Changing a nanobody against a ribonuclease P protein

The target is the ribonuclease P protein component from Candidatus Kaiserbacteria: MTRDVRLKRADVAAFGRPSKRFHGALFSLSVAPLPPVRQWAYACIVSKRVAGKATHRNRIKRRCREAARRSLKEFPPQKPAALVFRAKEAAGEATFADIDADVRALVDKIARTGYNLSQ

The starting nanobody, numbered sequentially along its chain, is: QVQLQESGGGLVQAGGSLRLSCAVSGITFSRLALYWYRQAPGKQRELVAIIISLGSTNYADSAKGRFTISRDNTKNTVYLQMDNLKPEDTAVYYCNALSDSGSYWGQGTQVTVSS

Predicted structure:
Amino acid sequence: MTRDVRLKRADVAAFGRPSKRFHGALFSLSVAPLPPVRQWAYACIVSKRVAGKATHRNRIKRRCREAARRSLKEFPPQKPAALVFRAKEAAGEATFADIDADVRALVDKIARTGYNLSQ
Amino acid sequence: QVQLQESGGGLVQAGGSLRLSCAVSGITFSRLALYWYRQAPGKQRELVAIIISLGSTNYADSAKGRFTISRDNTKNTVYLQMDNLKPEDTAVYYCNALSDSGSYWGQGTQVTVSS
């Protein structure tokens, strides 16, 4: 049993060599190897370009984190992985259902492809 | 009461086409994210296609280039056009709707592709 772990913003900034990038309608997803202490860790990044008000950005982050938590439980990665979701401008107008759908599709793609994280 | 009713399944020869429909009632359709899933005997249910309320789509690798998800907000219906069907596409296909308040599933429609 593993618990999801949020990456801190400073750790995200040091996330310099992602193995793969994936694109949804509302988020891009960068994936990198994670030491096997935990099965996954994730972060959701929302810039001022997506939403000007901090309360709005925090709402999008919260919806993204909730979607990631649920999706990773349903589709856990086969190898330990760090996942960074970066909101695109379209996320600023998105419903929670759309955020959940986009994040879930990205997580499902990671789980199904068996991609090589070293690349 | 939210209801999802799939239709359009059946038996088709390899290389043929089917169009699945899922009619949704009891909830505001235009705000839904809509999914098609499928489950073959003895296998886990797998995601086939997604269309979000803003209209953007995403597909499983097995569906890309052959399947098209679309929605008609005036008819409260989501579609899956399936072309160039293969025997490995044989499965029960499920419609799934996600709203801000919950997730809803249809009962499924059988698709059988014969060689």
């Amino acid at each position: 049993m593993t618990r999801d772990v949020r990456l801190k913003r400073a750790d995200v900034a040091a996330f310099g060599r992602p193995s793969k990038r994936f694109h949804g309608a509302l988020f891009s997803l960068s994936v990198a190897p994670l030491p096997p202490v935990r099965q996954w860790a994730y972060a959701c990044i929302v810039s001022k370009r997506v939403a000007g008000k901090a309360t709005h950005r925090n709402r999008i982050k919260r919806r993204c984190r909730e979607a990631a938590r649920r999706s990773l439980k349903e589709f856990p990665p086969q190898k330990p992985a760090a996942l960074v979701f970066r909101a695109k401008e379209a996320a600023g107008e998105a419903t929670f259902a759309d955020i959940d759908a986009d994040v879930r599709a990205l997580v499902d793609k990671i789980a199904r492809t068996g991609y090589n994280l070293s690349q | 009461q939210v209801q999802l009713q799939e239709s359009g399944g059946g038996l088709v020869q390899a290389g043929g086409s089917l169009r699945l429909s899922c009619a949704v009632s009891g909830i505001t359709f235009s705000r839904l994210a809509l999914y098609w899933y499928r489950q073959a005997p003895g296998k886990q249910r797998e995601l086939v296609a997604i269309i979000i309320s803003l209209g953007s789509t995403n597909y499983a690798d097995s569906a890309k280039g052959r399947f098209t998800i679309s929605r008609d907000n005036t008819k409260n219906t989501v579609y899956l056009q399936m072309d160039n069907l293969k025997p490995e596409d044989t499965a029960v296909y499920y419609c799934n709707a996600l709203s801000d308040s919950g997730s809803y599933w249809g009962q499924g429609t059988q698709v059988t592709v014969s060689s």

All structures and all gains or losses in binding described here are computed predictions, and none has been checked by measurement.

The first mutant is I52V/N58Y, in the nanobody's CDR2. I52 rests against the target's L26 and D98, while N58 only grazes the target's A105. The pair scores below the starting design, which remains the incumbent, the best design so far. The model cannot place the mutant reliably. Valine is one carbon smaller than isoleucine and may lose packing, but the two changes cannot be judged separately.

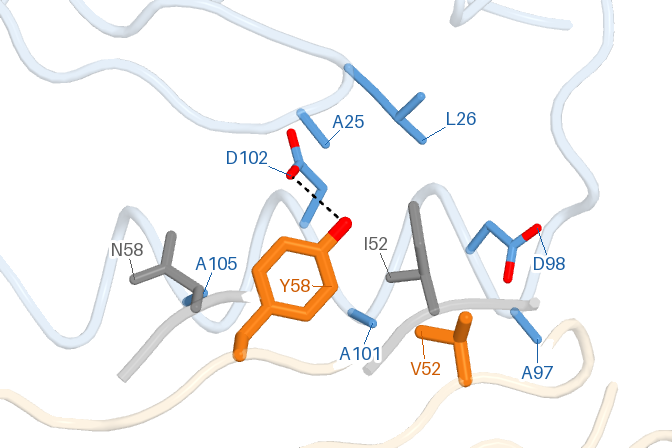
I52V/N58Y near target residues L26, D98 and A105, with old side chains in gray, new ones in orange and target residues in blue. Here and below, any dashes link polar atoms that lie close in one sampled model; some don't hold up in repeat predictions, and the text doesn't count them.

Next, L54N/S99F alters two peripheral positions. L54 in CDR2 brushes the target's L26, A90 and D98, and S99 in CDR3 lightly touches the target's A97. This mutant comes out behind in the prediction. It yields no trustworthy complex, and the faint original contacts do not explain the loss.

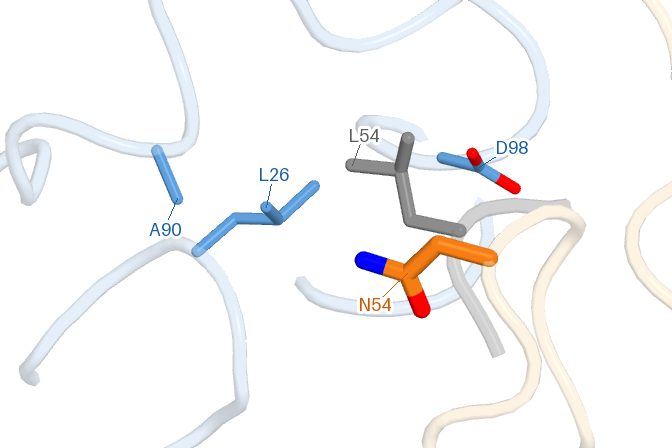
L54N with the target's L26, A90 and D98.

R31Y/S53A replaces a CDR1 arginine that just reaches the target's T95 and A97, and a CDR2 serine that hydrogen-bonds to the target's D98 through both backbone and side chain. By the model, the mutant is less likely to bind. Its contacts are uncertain. Alanine lacks the hydroxyl needed for the side-chain bond, a plausible cost, although R31Y may also contribute.

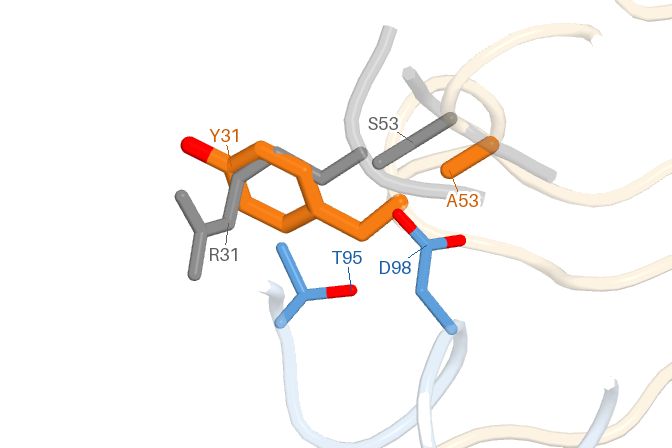
R31Y/S53A with the target's T95 and D98.

S53T changes only that serine, the hydrogen-bonding partner of the target's D98. It scores below the incumbent, and no dependable structure emerges. Threonine keeps the hydroxyl and adds a methyl group, so the original contacts offer no clear reason for the result.

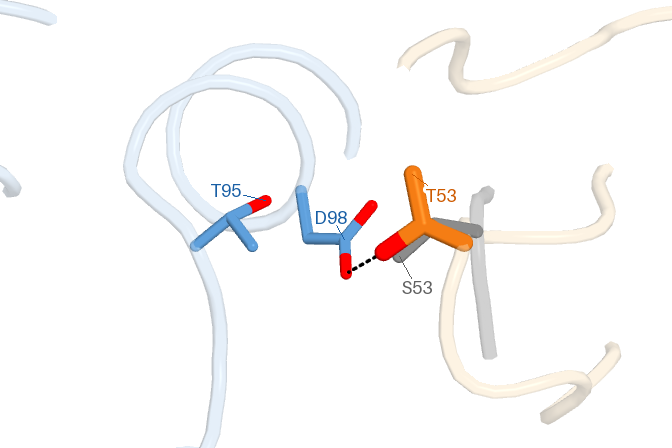
S53T beside target residues T95 and D98.

L54E puts an acid in place of the leucine that skims the target's L26, A90 and D98. The prediction puts it behind, so the starting design is still the incumbent. The glutamate's position is unresolved, but a negative charge near the target's D98 could be repelled.

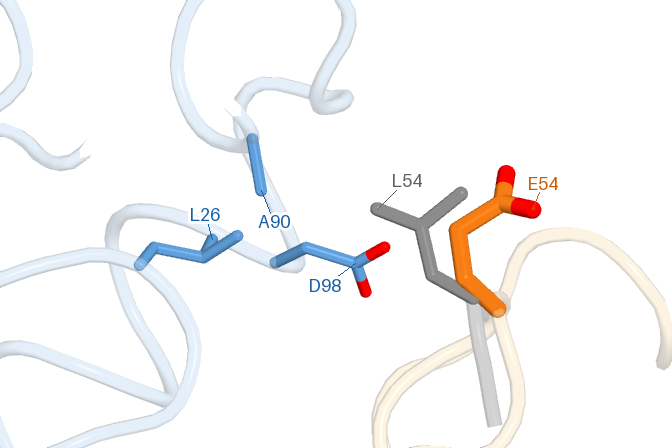
L54E beside target residues L26, A90 and D98.

N58Y/L98F combines changes in CDR2 and CDR3. N58 has only its marginal contact with the target's A105, and L98 lies against the target's A97 and D100. The modelled interface improves greatly, and both changes are carried forward. Y58 lies along the target's A105, D108 and K109 and hydrogen-bonds to that aspartate. F98 keeps the leucine's partners and adds the target's R70 and F96. Elsewhere, the nanobody's Y35 gains a hydrogen bond to the target's D100, and the nanobody's K64 no longer sits close to the like-charged target K109. The nanobody's own D100 gives up its bonds to the target backbone at F96 and A97. The rings probably cover helical surface that the smaller side chains leave exposed, though this mutant cannot divide the credit between them.

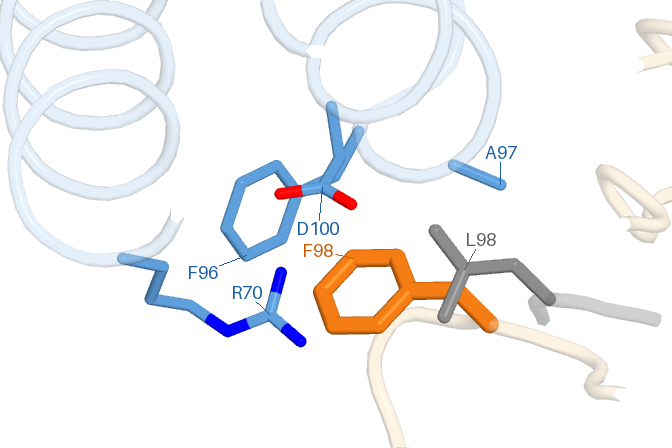
L98F among the target's R70, F96, A97 and D100.

On this background, S56L enlarges a CDR2 serine that makes only glancing contact with the target's A25. The mutant scores far below the incumbent and has no reliable placement. So light a contact does not explain so large a loss. Leucine may be too bulky here, or may disturb the shape of the loop.

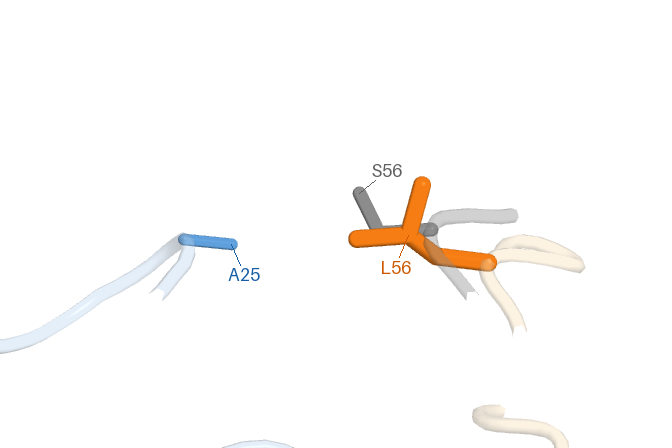
S56L next to the target's A25.

Y58V/F98W changes both aromatic residues: Y58, which spans the target's A105, D108 and K109, and F98, which sits among the target's R70, F96, A97 and D100. The model finds this mutant much less likely to bind and settles on no clear arrangement. Valine has neither the reach nor the hydroxyl of tyrosine, and tryptophan may be too large for the phenylalanine's site. Either could account for the drop.

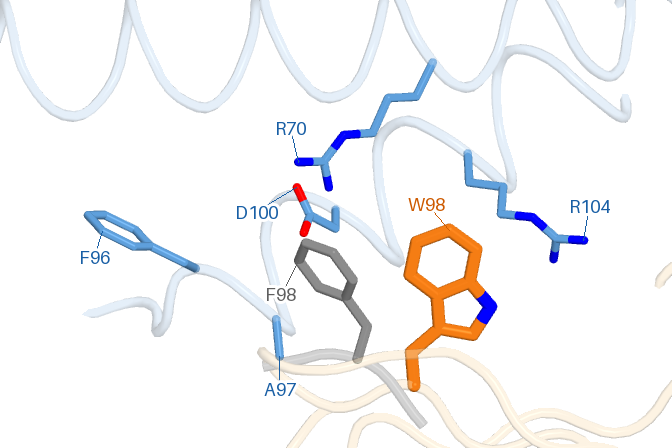
F98W with target residues R70, F96, A97, D100 and R104.

S53T/L54K alters two neighbours facing the target's D98, to which S53 hydrogen-bonds and which L54 scarcely touches. The pair comes out ahead in the prediction and becomes the incumbent. T53 keeps both hydrogen bonds and also presses against that aspartate. K54 makes no lasting contact, though its positive charge may be attracted to the acid from a distance, which would fit the loss with L54E. S53T alone scores below the starting design, so the gain here could come from the lysine, from the pairing, or from the background containing Y58 and F98.

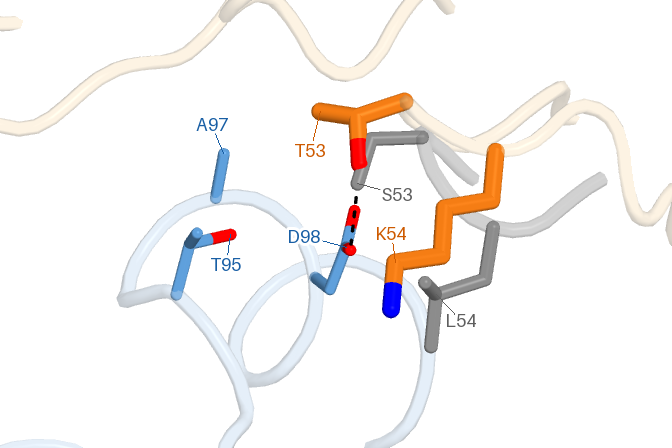
S53T/L54K near the target's T95, A97 and D98.

D100N removes the charge from the nanobody's D100, a CDR3 residue that forms a salt bridge with the target's R63 in the incumbent. The modelled interface deteriorates. N100 rests against the target's F96, and the salt bridge is gone. Because asparagine is about the same size as aspartate, the charge is probably what matters.

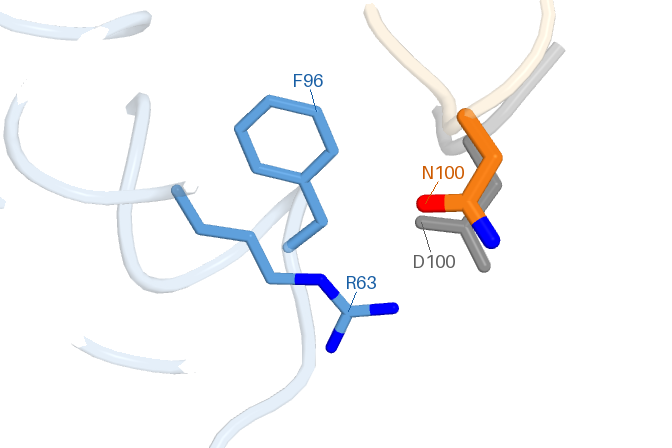
The nanobody's D100N with the target's R63 and F96.

Y58R replaces the tyrosine that covers the target's A105, D108 and K109 and donates a hydrogen bond to that aspartate. It comes out far behind in the prediction. R58 forms a salt bridge with the target's D102 instead, and the nanobody's I50 loses its packing against the target's R104 and A105. New contacts appear, including one between the nanobody's R45 and the target's F75, but they do not make up the difference. A ring lying along this helix seems to be worth more than a charge pair beside it.

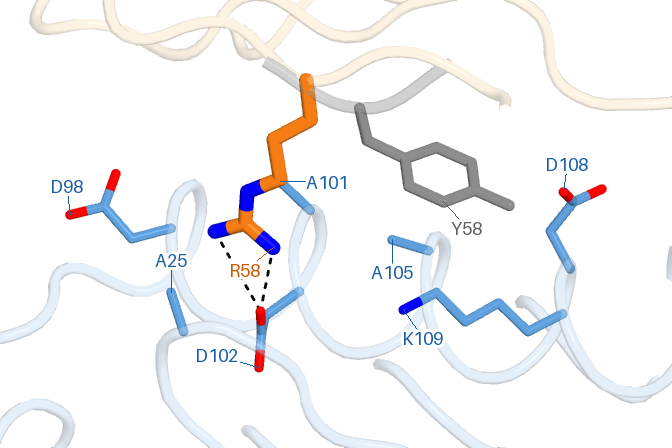
Y58R with target residues including D102, A105, D108 and K109.

F98L restores the original leucine where phenylalanine contacts the target's R70, F96, A97 and D100. The mutant scores far below the incumbent, and its complex cannot be modelled with confidence. This single change shows that the incumbent's predicted binding depends on F98, probably because the ring reaches the target's R70 and F96, which leucine does not pack against in the starting design.

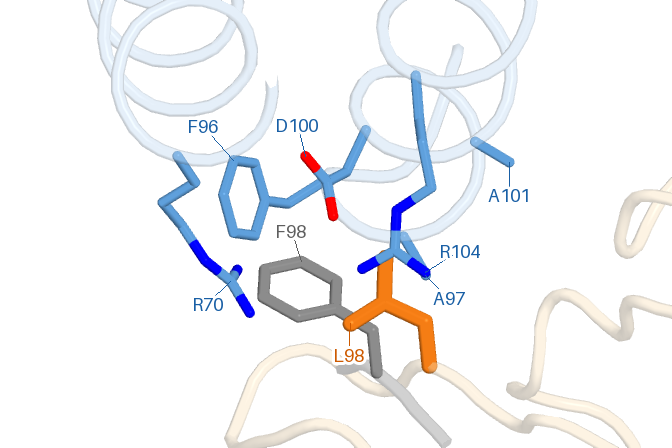
F98L with target residues including R70, F96, A97 and D100.

Y35K/Y58L exchanges two tyrosines. Y35 in CDR1 hydrogen-bonds to the target's D100 and the backbone of its A101, and leans on its A101 and R104. Y58 holds the target's A105, D108 and K109. By the model, binding becomes much less likely, and the new contacts cannot be read. Lysine would bring a positive charge near the target's R104, and leucine cannot make the side-chain bond to the target's D108, so both changes are suspect.

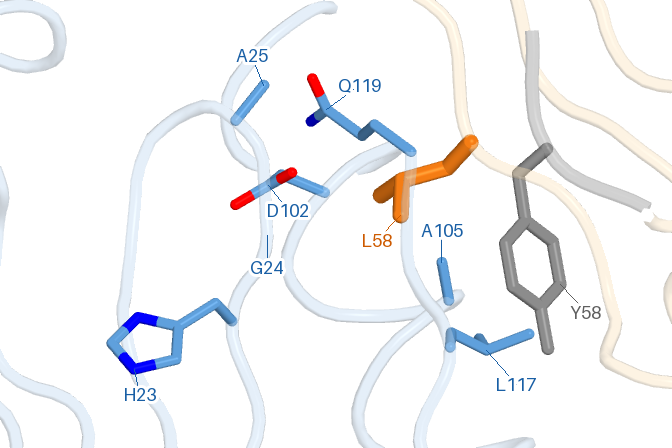
Y58L with target residues including A25, D102 and A105.

T53D/F98H changes the threonine bonded to the target's D98 and the phenylalanine set among the target's R70, F96, A97 and D100. The modelled interface deteriorates sharply. D53 has no stable contact, as might be expected of one acid facing another. H98 touches and hydrogen-bonds to the target's D100 but loses the phenylalanine's other partners, and the nanobody's Y35 and Y58 also lose some contact. Charge repulsion and a smaller, more polar ring may both play a part.

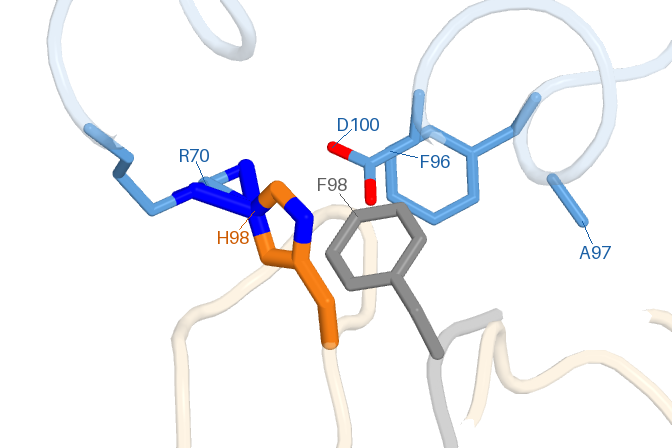
F98H among target residues R70, F96, A97 and D100.

I52M alters a CDR2 residue that, in the incumbent, packs only against the target's D98. The mutant scores above the incumbent and takes its place. M52 keeps that contact and also reaches the target's L26, which isoleucine touches in the starting design. The longer, unbranched side chain probably has the flexibility to recover this hydrophobic contact.

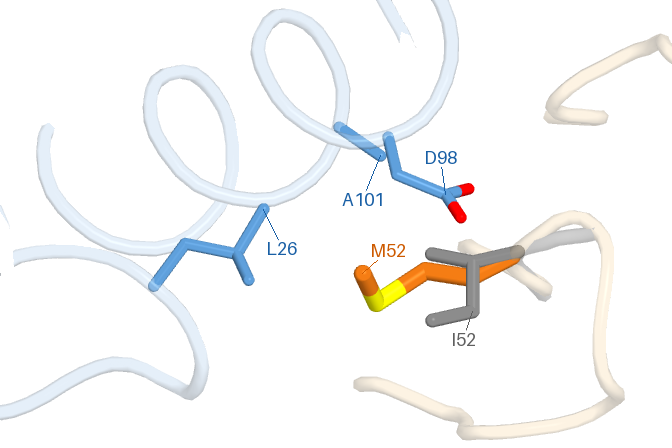
I52M beside the target's L26, D98 and A101.

T53S/Y58D replaces the threonine that bonds to and presses on the target's D98, together with the tyrosine lying across the target's A105, D108 and K109. The prediction places this mutant far behind. S53 keeps the hydrogen bonds but loses the packing. D58 touches the target's A105 and forms a salt bridge with its K109, but no longer engages its D108. The nanobody's M52 also shifts from the target's L26 toward its A101 and D102. As with Y58R, a salt bridge seems a poor substitute for the ring, although T53S may share the blame.

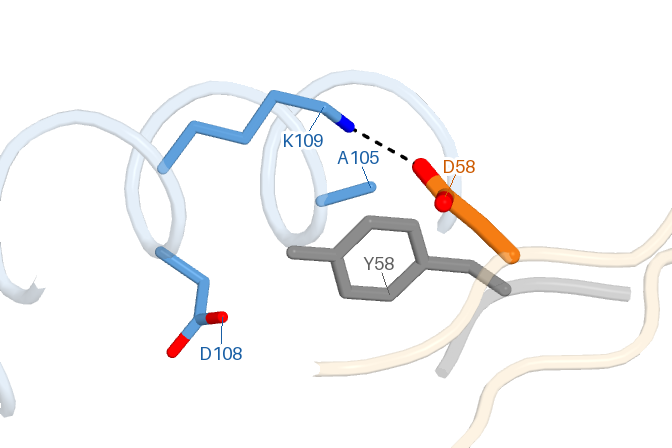
Y58D beside the target's A105, D108 and K109.

The best design overall carries I52M/S53T/L54K/N58Y/L98F. It scores far above the starting nanobody, and its interface is predicted with confidence. Its sequence is: QVQLQESGGGLVQAGGSLRLSCAVSGITFSRLALYWYRQAPGKQRELVAIIMTKGSTYYADSAKGRFTISRDNTKNTVYLQMDNLKPEDTAVYYCNAFSDSGSYWGQGTQVTVSS

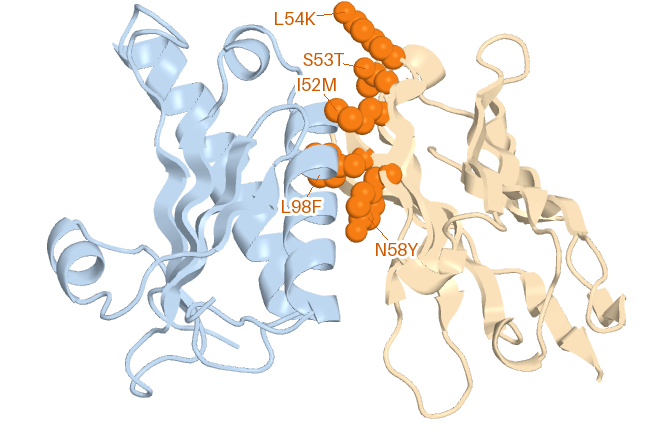
The whole final complex, with the target in pale blue, the nanobody in pale orange and the side chains that differ from the start as orange spheres.

The predictions favor a binder that lays aromatic side chains along the target's helical surface from F96 to K109. Phenylalanine is preferred at nanobody position 98, where it reaches the target's R70 and F96. Tyrosine is preferred at position 58, where it covers the target's A105 and K109 and bonds to its D108. Between them, the nanobody's Y35 and I50 meet the target's A101 and R104, though neither is tested alone.

Around the target's D98, the model favors a flexible hydrophobic methionine at nanobody position 52 and a small hydroxyl-bearing residue at 53, with threonine gaining only alongside K54 in the aromatic background. An acid is preferred at nanobody position 100, opposite the target's R63. Framework residues R45 and E46 add modelled salt bridges to the target's E74 and R112, whose importance is untested.

The predictions argue against trading the rings at nanobody positions 58 and 98 for smaller or charged side chains, even when a new polar bond results. They also disfavor acids in CDR2 near the target's D98, a bulky leucine at nanobody position 56, and removing the charge from the nanobody's D100.